# A nanobody against an IrrE N-terminal-like protein from Brevibacterium

The surface this nanobody covers is a largely hydrophobic patch of strands and neighboring loops, with an acidic side chain alongside. It belongs to an IrrE N-terminal-like domain-containing protein from Brevibacterium. Every structure and binding effect described here is predicted by computation, not measured.

Target sequence: MKNLFALAESKGIKVQEVQLRAFRGFYVKEVKIIVVSSLLNTAQKRTTLAHELGHAHYGDEAVLDQPMHEWQERRADEWAAQFLIAPQQYAEAESLHGPHPGAIAQHLNVTRELTEVWQTLIRKAA

Starting binder, a 114-residue VHH: QVQLVESGGGLVQAEGSLRLSCLVSGDIGNFFSMGWYRQAPGKQREFVARIFSDGFKVYADSVRGRFTISKDNSKKTLYLQMGSLQPEDTAVYYCRLDARRTYWGQGTQVTVSS

Structure prediction before any mutation:
């Protein structure tokens, strides 16, 4: 993994692990803190931190309009997928395991859901 | 219909204390966080403190150590205990709720005299 912590530091963002039961993580824009749940496994923590850095990248604020909220979440996921998954790393994983997102996710040490986001991005680009 | 009603503001001398309350009414479903913001005349609204639904708390540097945010889920009430108040804390204080929507209260005036 290229260094999510270095990216956070370059943006002045502190990363904390805290036992969260209701959330995987969140970005607190007002004080530039990302919190990631200590209850997550390694793939989930990497994916969650990248997702929250996606919100930081876009300067997202909480919105309640459901289509706008879903759009913010989707673009944070797409940002995280593109940051964590290089095309050559994906191609290597796919050659070994087939196009099965669960097996690819294990190889790449990301969540299955993030791998599916990446696959969707490539289909739309085709 | 969701409403936020602040109370507890008023006039207080420097070094004094106040406790603000924010009562939430209506059906909010699940919520993400609640917080306090403040706005002095001619200034932008600024963050004061925020508490997340699982109890994690965050404070602006200017109030850390002097203010304490808390919530009582059974009463649907958010609190801000303000101690060691200074004239620069004078502002209208607004309650904010982040749930399905972001909701704001109408504000309560805090005035700290020197």
């Amino acid at each position: 993994m290229k260094n999510l912590f270095a990216l956070a530091e370059s943006k002045g963002i502190k990363v904390q692990e805290v036992q969260l039961r209701a959330f995987r993580g969140f970005y607190v824009k007002e004080v530039k803190i990302i919190v990631v749940s200590s209850l997550l496994n390694t793939a989930q923590k990497r994916t969650t931190l990248a997702h929250e850095l996606g919100h930081a990248h876009y300067g997202d604020e909480a919105v309640l309009d459901q289509p706008m909220h879903e759009w913010q979440e989707r673009r944070a996921d797409e940002w995280a997928a593109q940051f964590l998954i290089a095309p050559q790393q994906y191609a290597e994983a796919e050659s070994l395991h087939g196009p099965h997102p669960g097996a690819i996710a294990q190889h790449l040490n990301v969540t299955r859901e993030l791998t599916e986001v990446w696959q969707t991005l490539i289909r739309k680009a085709a | 219909q969701v409403q936020l009603v602040e109370s507890g503001g008023g006039l207080v001398q420097a070094e004094g204390s106040l406790r603000l309350s924010c009562l939430v009414s209506g059906d909010i479903g699940n919520f993400f966080s609640m917080g306090w913001y403040r706005q002095a005349p001619g200034k932008q609204r600024e963050f004061v403190a925020r508490i997340f639904s699982d109890g994690f708390k965050v404070y602006a540097d200017s109030v850390r150590g002097r203010f304490t945010i808390s919530k009582d889920n059974s009463k649907k009430t958010l609190y801000l205990q303000m101690g060691s108040l200074q004239p620069e804390d004078t502002a209208v204080y607004y309650c904010r709720l982040d749930a399905r929507r972001t909701y704001w209260g109408q504000g309560t005036q805090v005035t700290v005299s020197s």

Numbering is sequential along each chain and follows no antibody scheme. The starting binder lays Phe32 of CDR1 and Phe52, Phe56 and Val58 of CDR2 against the hydrophobic patch, while its Tyr37, Arg50 and Arg96 make polar contacts with target Glu30. Each variant is made from the working design, the best so far, and compared with it.

## F32I + D54N + V58I

Binder Phe32 rests on target Phe23 and Phe26, binder Asp54 on target Phe23, and binder Val58 on target Val28 and Val31. Computationally, this variant compares very unfavorably with the working design. No reliable bound arrangement emerges. Losing the aromatic ring may matter, but the three replacements cannot be separated, and none is kept.

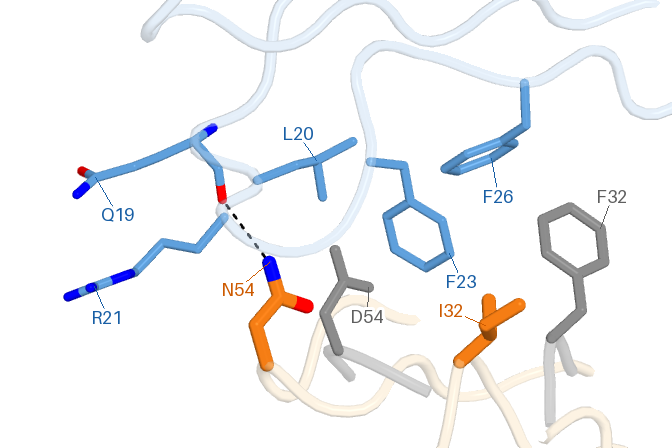
D54N and F32I near target Leu20, Arg21, Phe23 and Phe26, with old side chains gray, new ones orange and target residues blue. Throughout, dashed lines are the polar contacts of just the one model drawn; the text goes by what most predictions agree on, which may be fewer bonds.

## D54V + A99F

Binder Asp54 lies against target Phe23, and Ala99 in CDR3 grazes target Leu64. Were the binder to take on both replacements, the predicted result would be a loss of binding. Val54 meets target Leu20 instead, and Phe99 finds no lasting partner, so the added hydrophobic surface seems to buy little. Both are dropped.

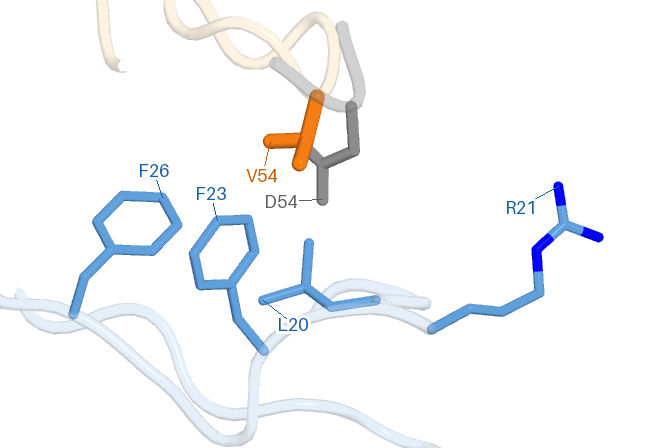
D54V beside target Leu20, Arg21, Phe23 and Phe26.

## R100Q + R101E + Y103G

In CDR3, Arg100 and Arg101 skim target Leu64, while Tyr103 has no consistent contact. Judged against the working design, this variant's modelled hold is neither firmer nor looser. Binder Gln100 and Leu97 settle on target Leu64, Asp98 on target Ala62 and Ala99 on target Glu61, while Glu101 and Gly103 make no stable contact. The loop apparently rearranges without net benefit, and the working design stands.

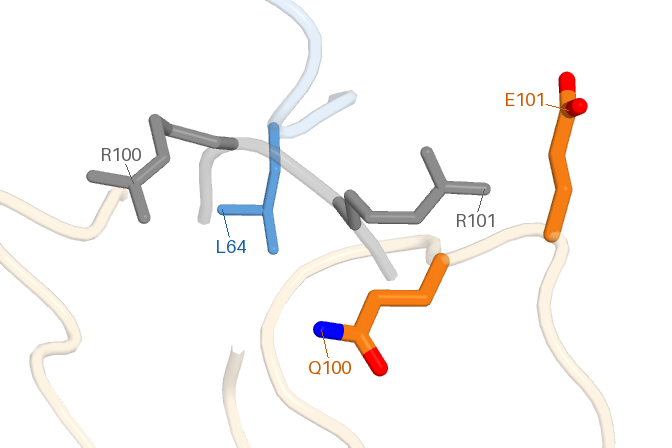
R100Q and R101E near target Leu64, with the old binder laid onto the new pose.

## A99V + R100F

Binder Ala99 and Arg100 both lie just within reach of target Leu64. The predicted takeaway for this pair is that binding deteriorates. The variant has no dependable placement, so contacts cannot explain the decline, and it is set aside.

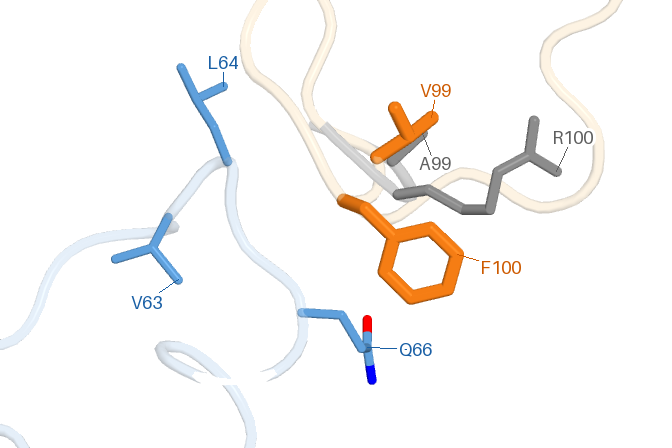
A99V and R100F near target Val63, Leu64 and Gln66.

## F32A + F52M

Binder Phe32 covers target Phe23 and Phe26, and binder Phe52 covers target Phe26 and Val28. With both replaced, the computed outcome is a steep decline, and the binding geometry becomes uncertain. Removing both rings around target Phe26 plausibly dismantles an aromatic cluster, though the share of each is unknown. The phenylalanines stay.

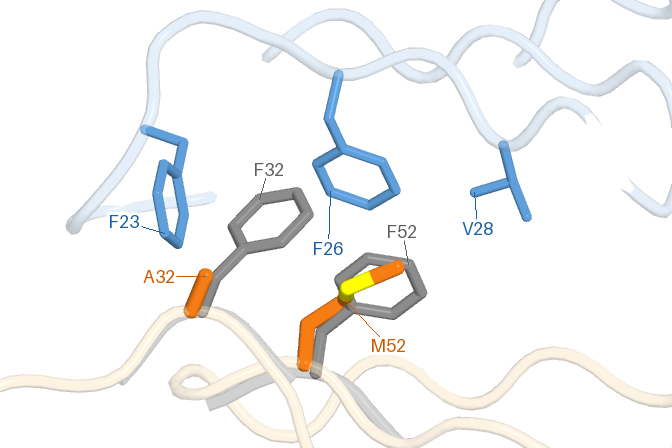
F32A and F52M beside target Phe23, Phe26 and Val28.

## S53A

Ser53 in CDR2 brushes target Ala22 and Phe23. Carrying S53A, the binder is predicted to be about as strong as the working design. Ala53 rests on target Phe23, while binder Val58 loses target Val28. The hydroxyl appears dispensable, but removing it gains nothing, and serine remains.

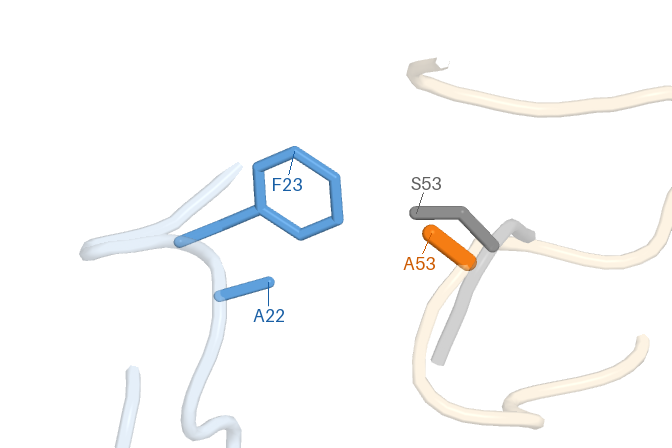
S53A next to target Ala22 and Phe23.

## D54E

Binder Asp54 contacts target Phe23, in the loop that also holds Leu20, Arg21 and Ala22. Computationally, the binder carrying D54E compares favorably with the working design. Glu54 lies along target Leu20, Arg21 and Ala22 and hydrogen-bonds to the backbone of Arg21 and Ala22. The extra methylene likely brings the carboxylate within reach of backbone amides. This becomes the working design.

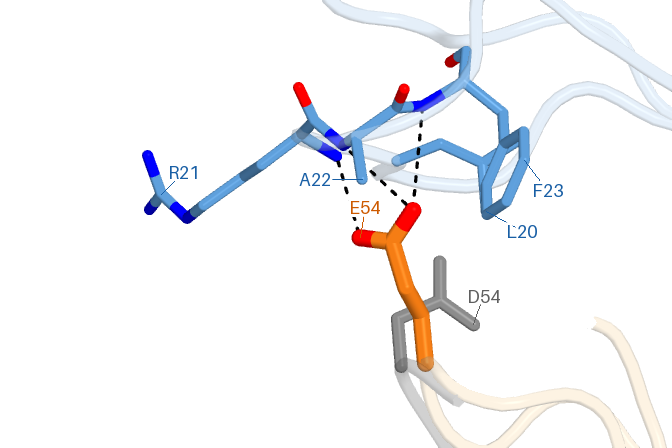
D54E at the target loop of Leu20, Arg21, Ala22 and Phe23.

## V58A + R100G + T102L

Binder Val58 now sits on target Val31, while Arg100 grazes target Leu64 and Thr102 grazes target Val63. Were the binder to take on all three replacements, the expected result would be improved binding. Ala58 keeps target Val31, Gly100 just reaches target Gln66, and Leu102 nestles against target Ala62 and Leu64. That hydrophobic contact is a plausible contributor, although this variant cannot apportion credit. All three are carried forward.

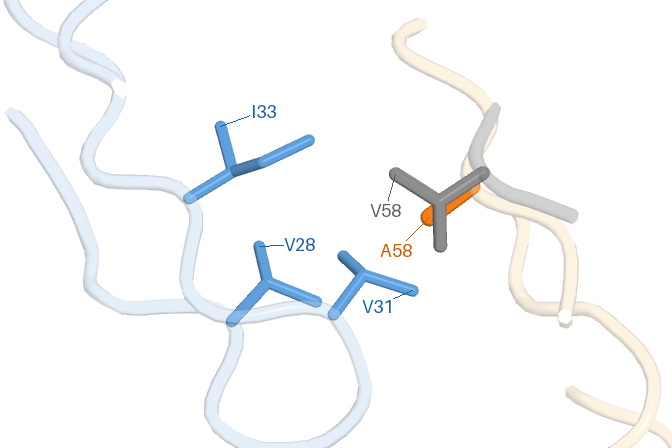
V58A near target Val28, Val31 and Ile33.

## A58I

Binder Ala58 touches target Val31. Judged against the working design, the A58I variant's predicted hold is much looser. Ile58 adds contact with target Val28, but binder Glu54 loses a hydrogen bond that the working design makes to the target's Phe23 backbone. The larger side chain may nudge CDR2 out of position, so more contact need not mean a better fit. Alanine stays.

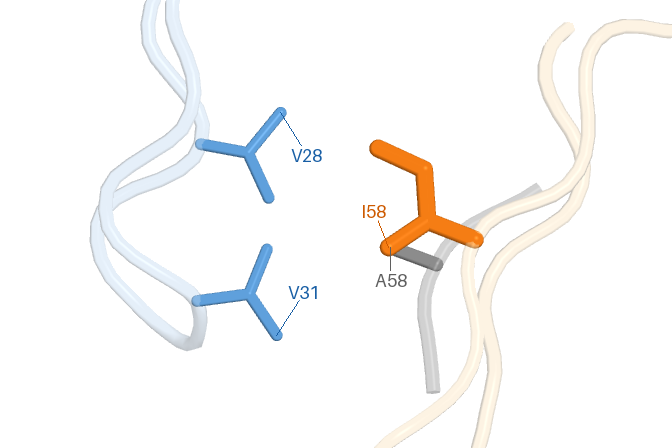
A58I against target Val28 and Val31.

## F56V + Y59L + L102E

Binder Phe56 spans target Val18, Phe26 and Val35, Tyr59 skims target Val31, and Leu102 rests on target Ala62 and Leu64. The takeaway from modelling is that binding weakens. Val56 retains only target Phe26, Glu102 retains only target Leu64, and Leu59 remains marginal. Binder Glu54 also loses its bond to the target's Phe23 backbone. Reduced hydrophobic coverage at either 56 or 102 could be responsible, and the set is discarded.

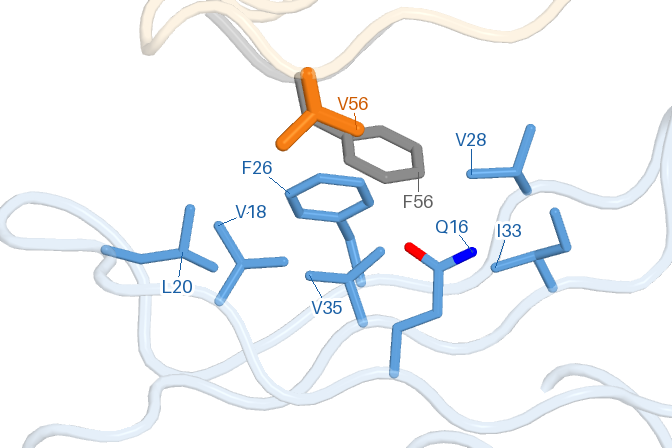
F56V among target residues including Val18, Phe26 and Val35.

## E54Y

Binder Glu54 runs along target Leu20 through Phe23, hydrogen-bonding to the backbone of Arg21, Ala22 and Phe23. With tyrosine in its place, the predicted outcome is a sharp decline, with no well-defined complex. A bulky, neutral ring presumably cannot reproduce the carboxylate's fit to that backbone. Glutamate is retained.

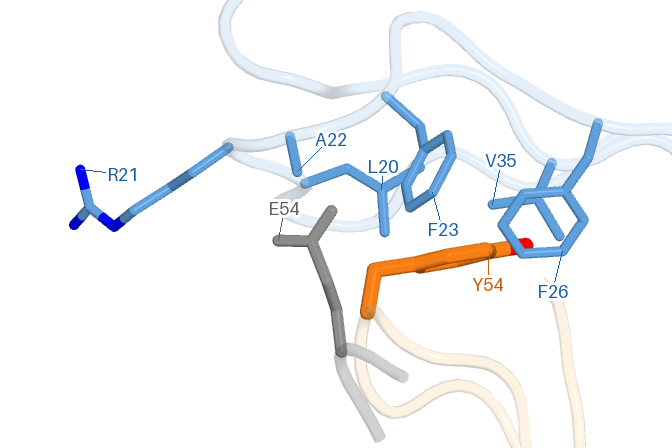
E54Y near target Leu20 through Phe23, with the variant laid onto the earlier design's pose.

## A58R

Binder Ala58 presents a methyl group to target Val31. Carrying A58R, the binder is expected to be far weaker than the working design. Its position on the target is unresolved. As with isoleucine, size is a likely problem, here compounded by a charge among hydrophobic residues. Arginine is not adopted.

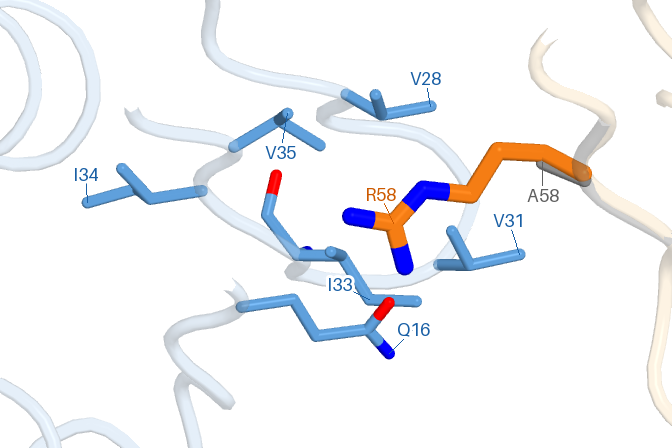
A58R near target Val28, Val31 and Ile33, with the variant laid onto the earlier design's pose.

## R50M + R96W + R101P

Binder Arg50 forms a salt bridge with target Glu30, which Arg96 now only grazes, and Arg101 brushes target Val63 and Leu64. Computationally, this variant binds far less favorably than the working design, and no trustworthy arrangement is found. The missing salt bridge is one candidate cause, but tryptophan or proline could also distort CDR3. The arginines stay.

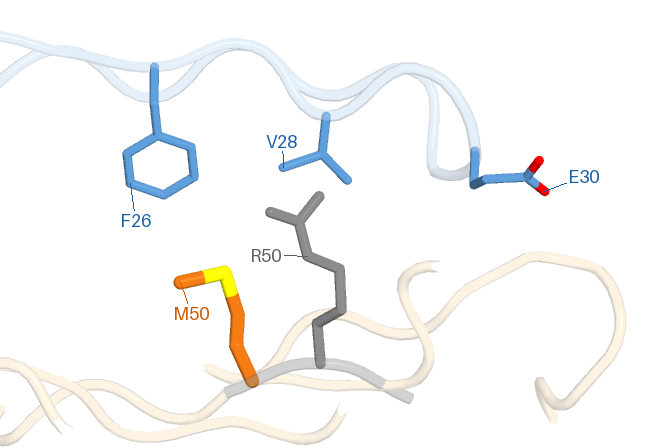
R50M near target Phe26, Val28 and Glu30.

## R50N

Here the only residue replaced is binder Arg50, the salt-bridge partner of target Glu30. Were the binder to take on R50N, the predicted result would be a large loss of binding. The variant settles into no clear position. Asparagine is polar but short and neutral, which suggests that this site needs arginine's reach, its charge or both. Arg50 is kept.

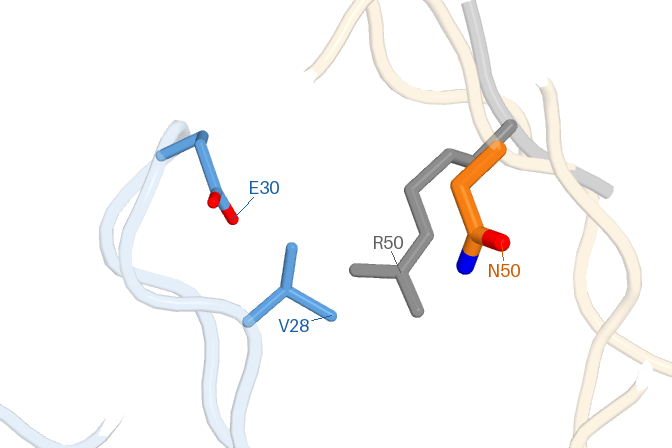
R50N near target Val28 and Glu30.

## E54V

Binder Glu54 holds the target's backbone from Arg21 to Phe23. Judged against the working design, the E54V variant's computed hold is looser. Val54 contacts target Leu20, Phe23 and Phe26, but its side chain cannot hydrogen-bond. The binder seems to shift: its Phe32 reaches target Ala62 and Leu64, its Arg50 bonds to the target's Ala62 backbone, and its Leu102 loses both partners. These new contacts apparently do not compensate, and glutamate stays.

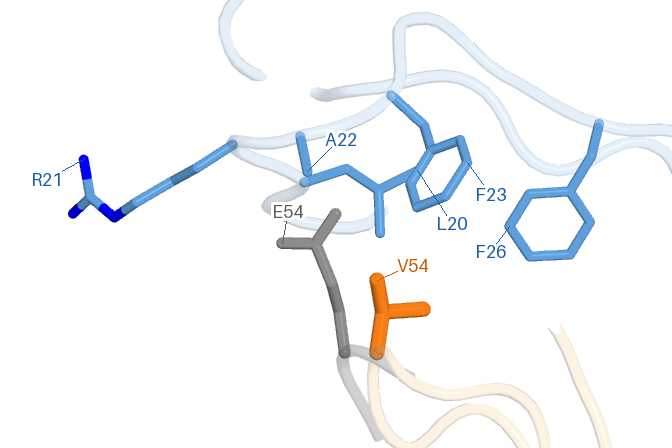
E54V beside target Leu20 through Phe23 and Phe26.

## F32Y + F52R

Binder Phe32 and Phe52 flank target Phe26, also touching target Phe23 and Val28, respectively. The predicted takeaway is that binding deteriorates severely, leaving no credible complex. Arginine may be ill suited to this hydrophobic cluster, or the hydroxyl at 32 may not fit. Neither is isolated, and neither is kept.

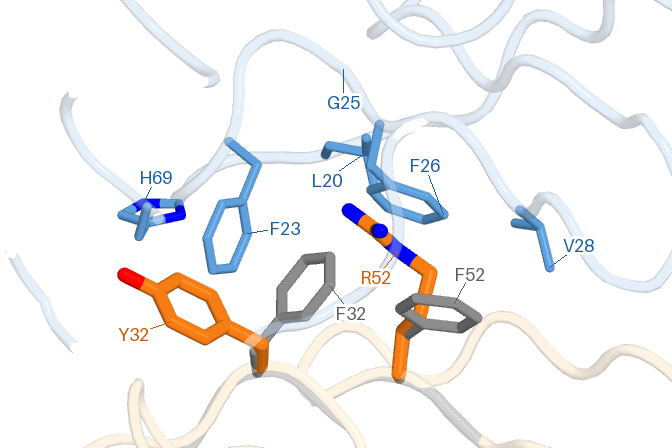
F32Y and F52R near target Phe23, Phe26 and Val28, with the variant laid onto the earlier design's pose.

## L102G

Binder Leu102 lies against target Ala62 and Leu64. With its side chain removed, the modelled outcome is a decline in binding. Gly102 only skims target Val63 and Leu64. This supports a role for leucine's hydrophobic contact, although glycine may also make CDR3 more flexible. Leucine remains.

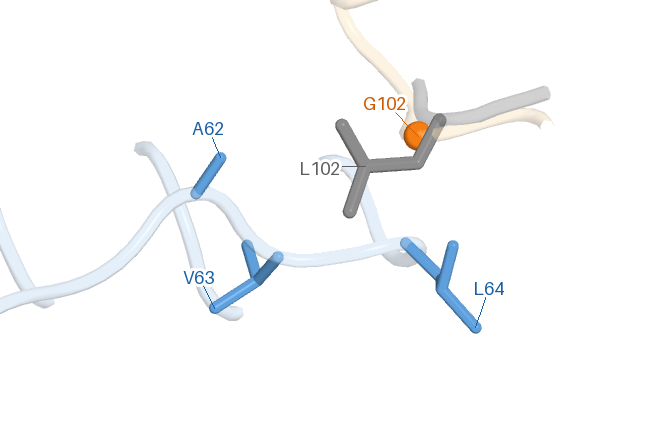
L102G beside target Ala62, Val63 and Leu64.

## F52Y + F56Y

Binder Phe52 rests on target Phe26 and Val28, and binder Phe56 on target Val18, Phe26 and Val35. Carrying both tyrosines, the binder is predicted to be stronger than the working design. The rings keep those partners, Tyr56 adds a hydrogen bond to target Gln16, and binder Leu102 gains target Val63. Adding a polar bond while preserving aromatic contact may explain the gain, though neither replacement is tested alone. Both are carried forward.

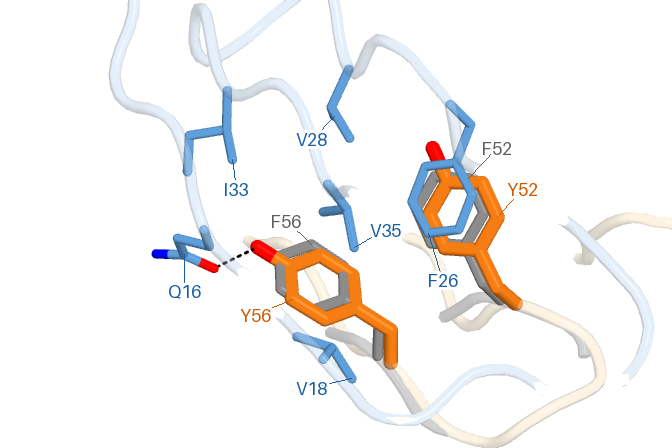
F52Y and F56Y near target Gln16, Val18, Phe26, Val28 and Val35.

## The resulting design

The best design overall carries F52Y + D54E + F56Y + V58A + R100G + T102L. Its interface is modelled with confidence, and its predicted binding is far better than that of the starting binder.

Final sequence: QVQLVESGGGLVQAEGSLRLSCLVSGDIGNFFSMGWYRQAPGKQREFVARIYSEGYKAYADSVRGRFTISKDNSKKTLYLQMGSLQPEDTAVYYCRLDAGRLYWGQGTQVTVSS

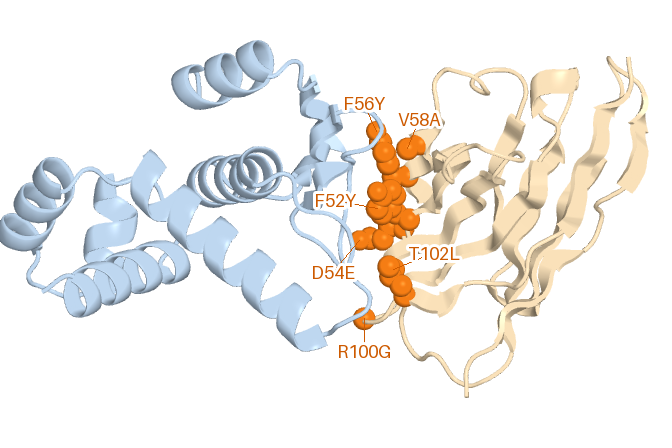
The whole final complex, with the target pale blue, the binder pale orange and side chains that differ from the start as orange spheres.

## What this target wants

The predictions favor aromatic rings around target Phe26: phenylalanine at binder position 32 and tyrosines at 52 and 56, the latter also reaching target Gln16. This evidence comes from combined replacements, so each ring's contribution is uncertain.

Single replacements give firmer support to glutamate at binder 54, bonding to the target's backbone from Arg21 to Phe23, and to arginine at 50, paired with target Glu30. They also favor a small residue such as alanine at 58, beside target Val31, and leucine at 102, against target Ala62 through Leu64.

The predictions disfavor valine or tyrosine at binder 54, loss of the charge at 50, isoleucine or arginine at 58, and glycine at 102. Variants that remove a ring from 32, 52 or 56 also fare worse, as do those adding hydrophobic bulk at 99 and 100.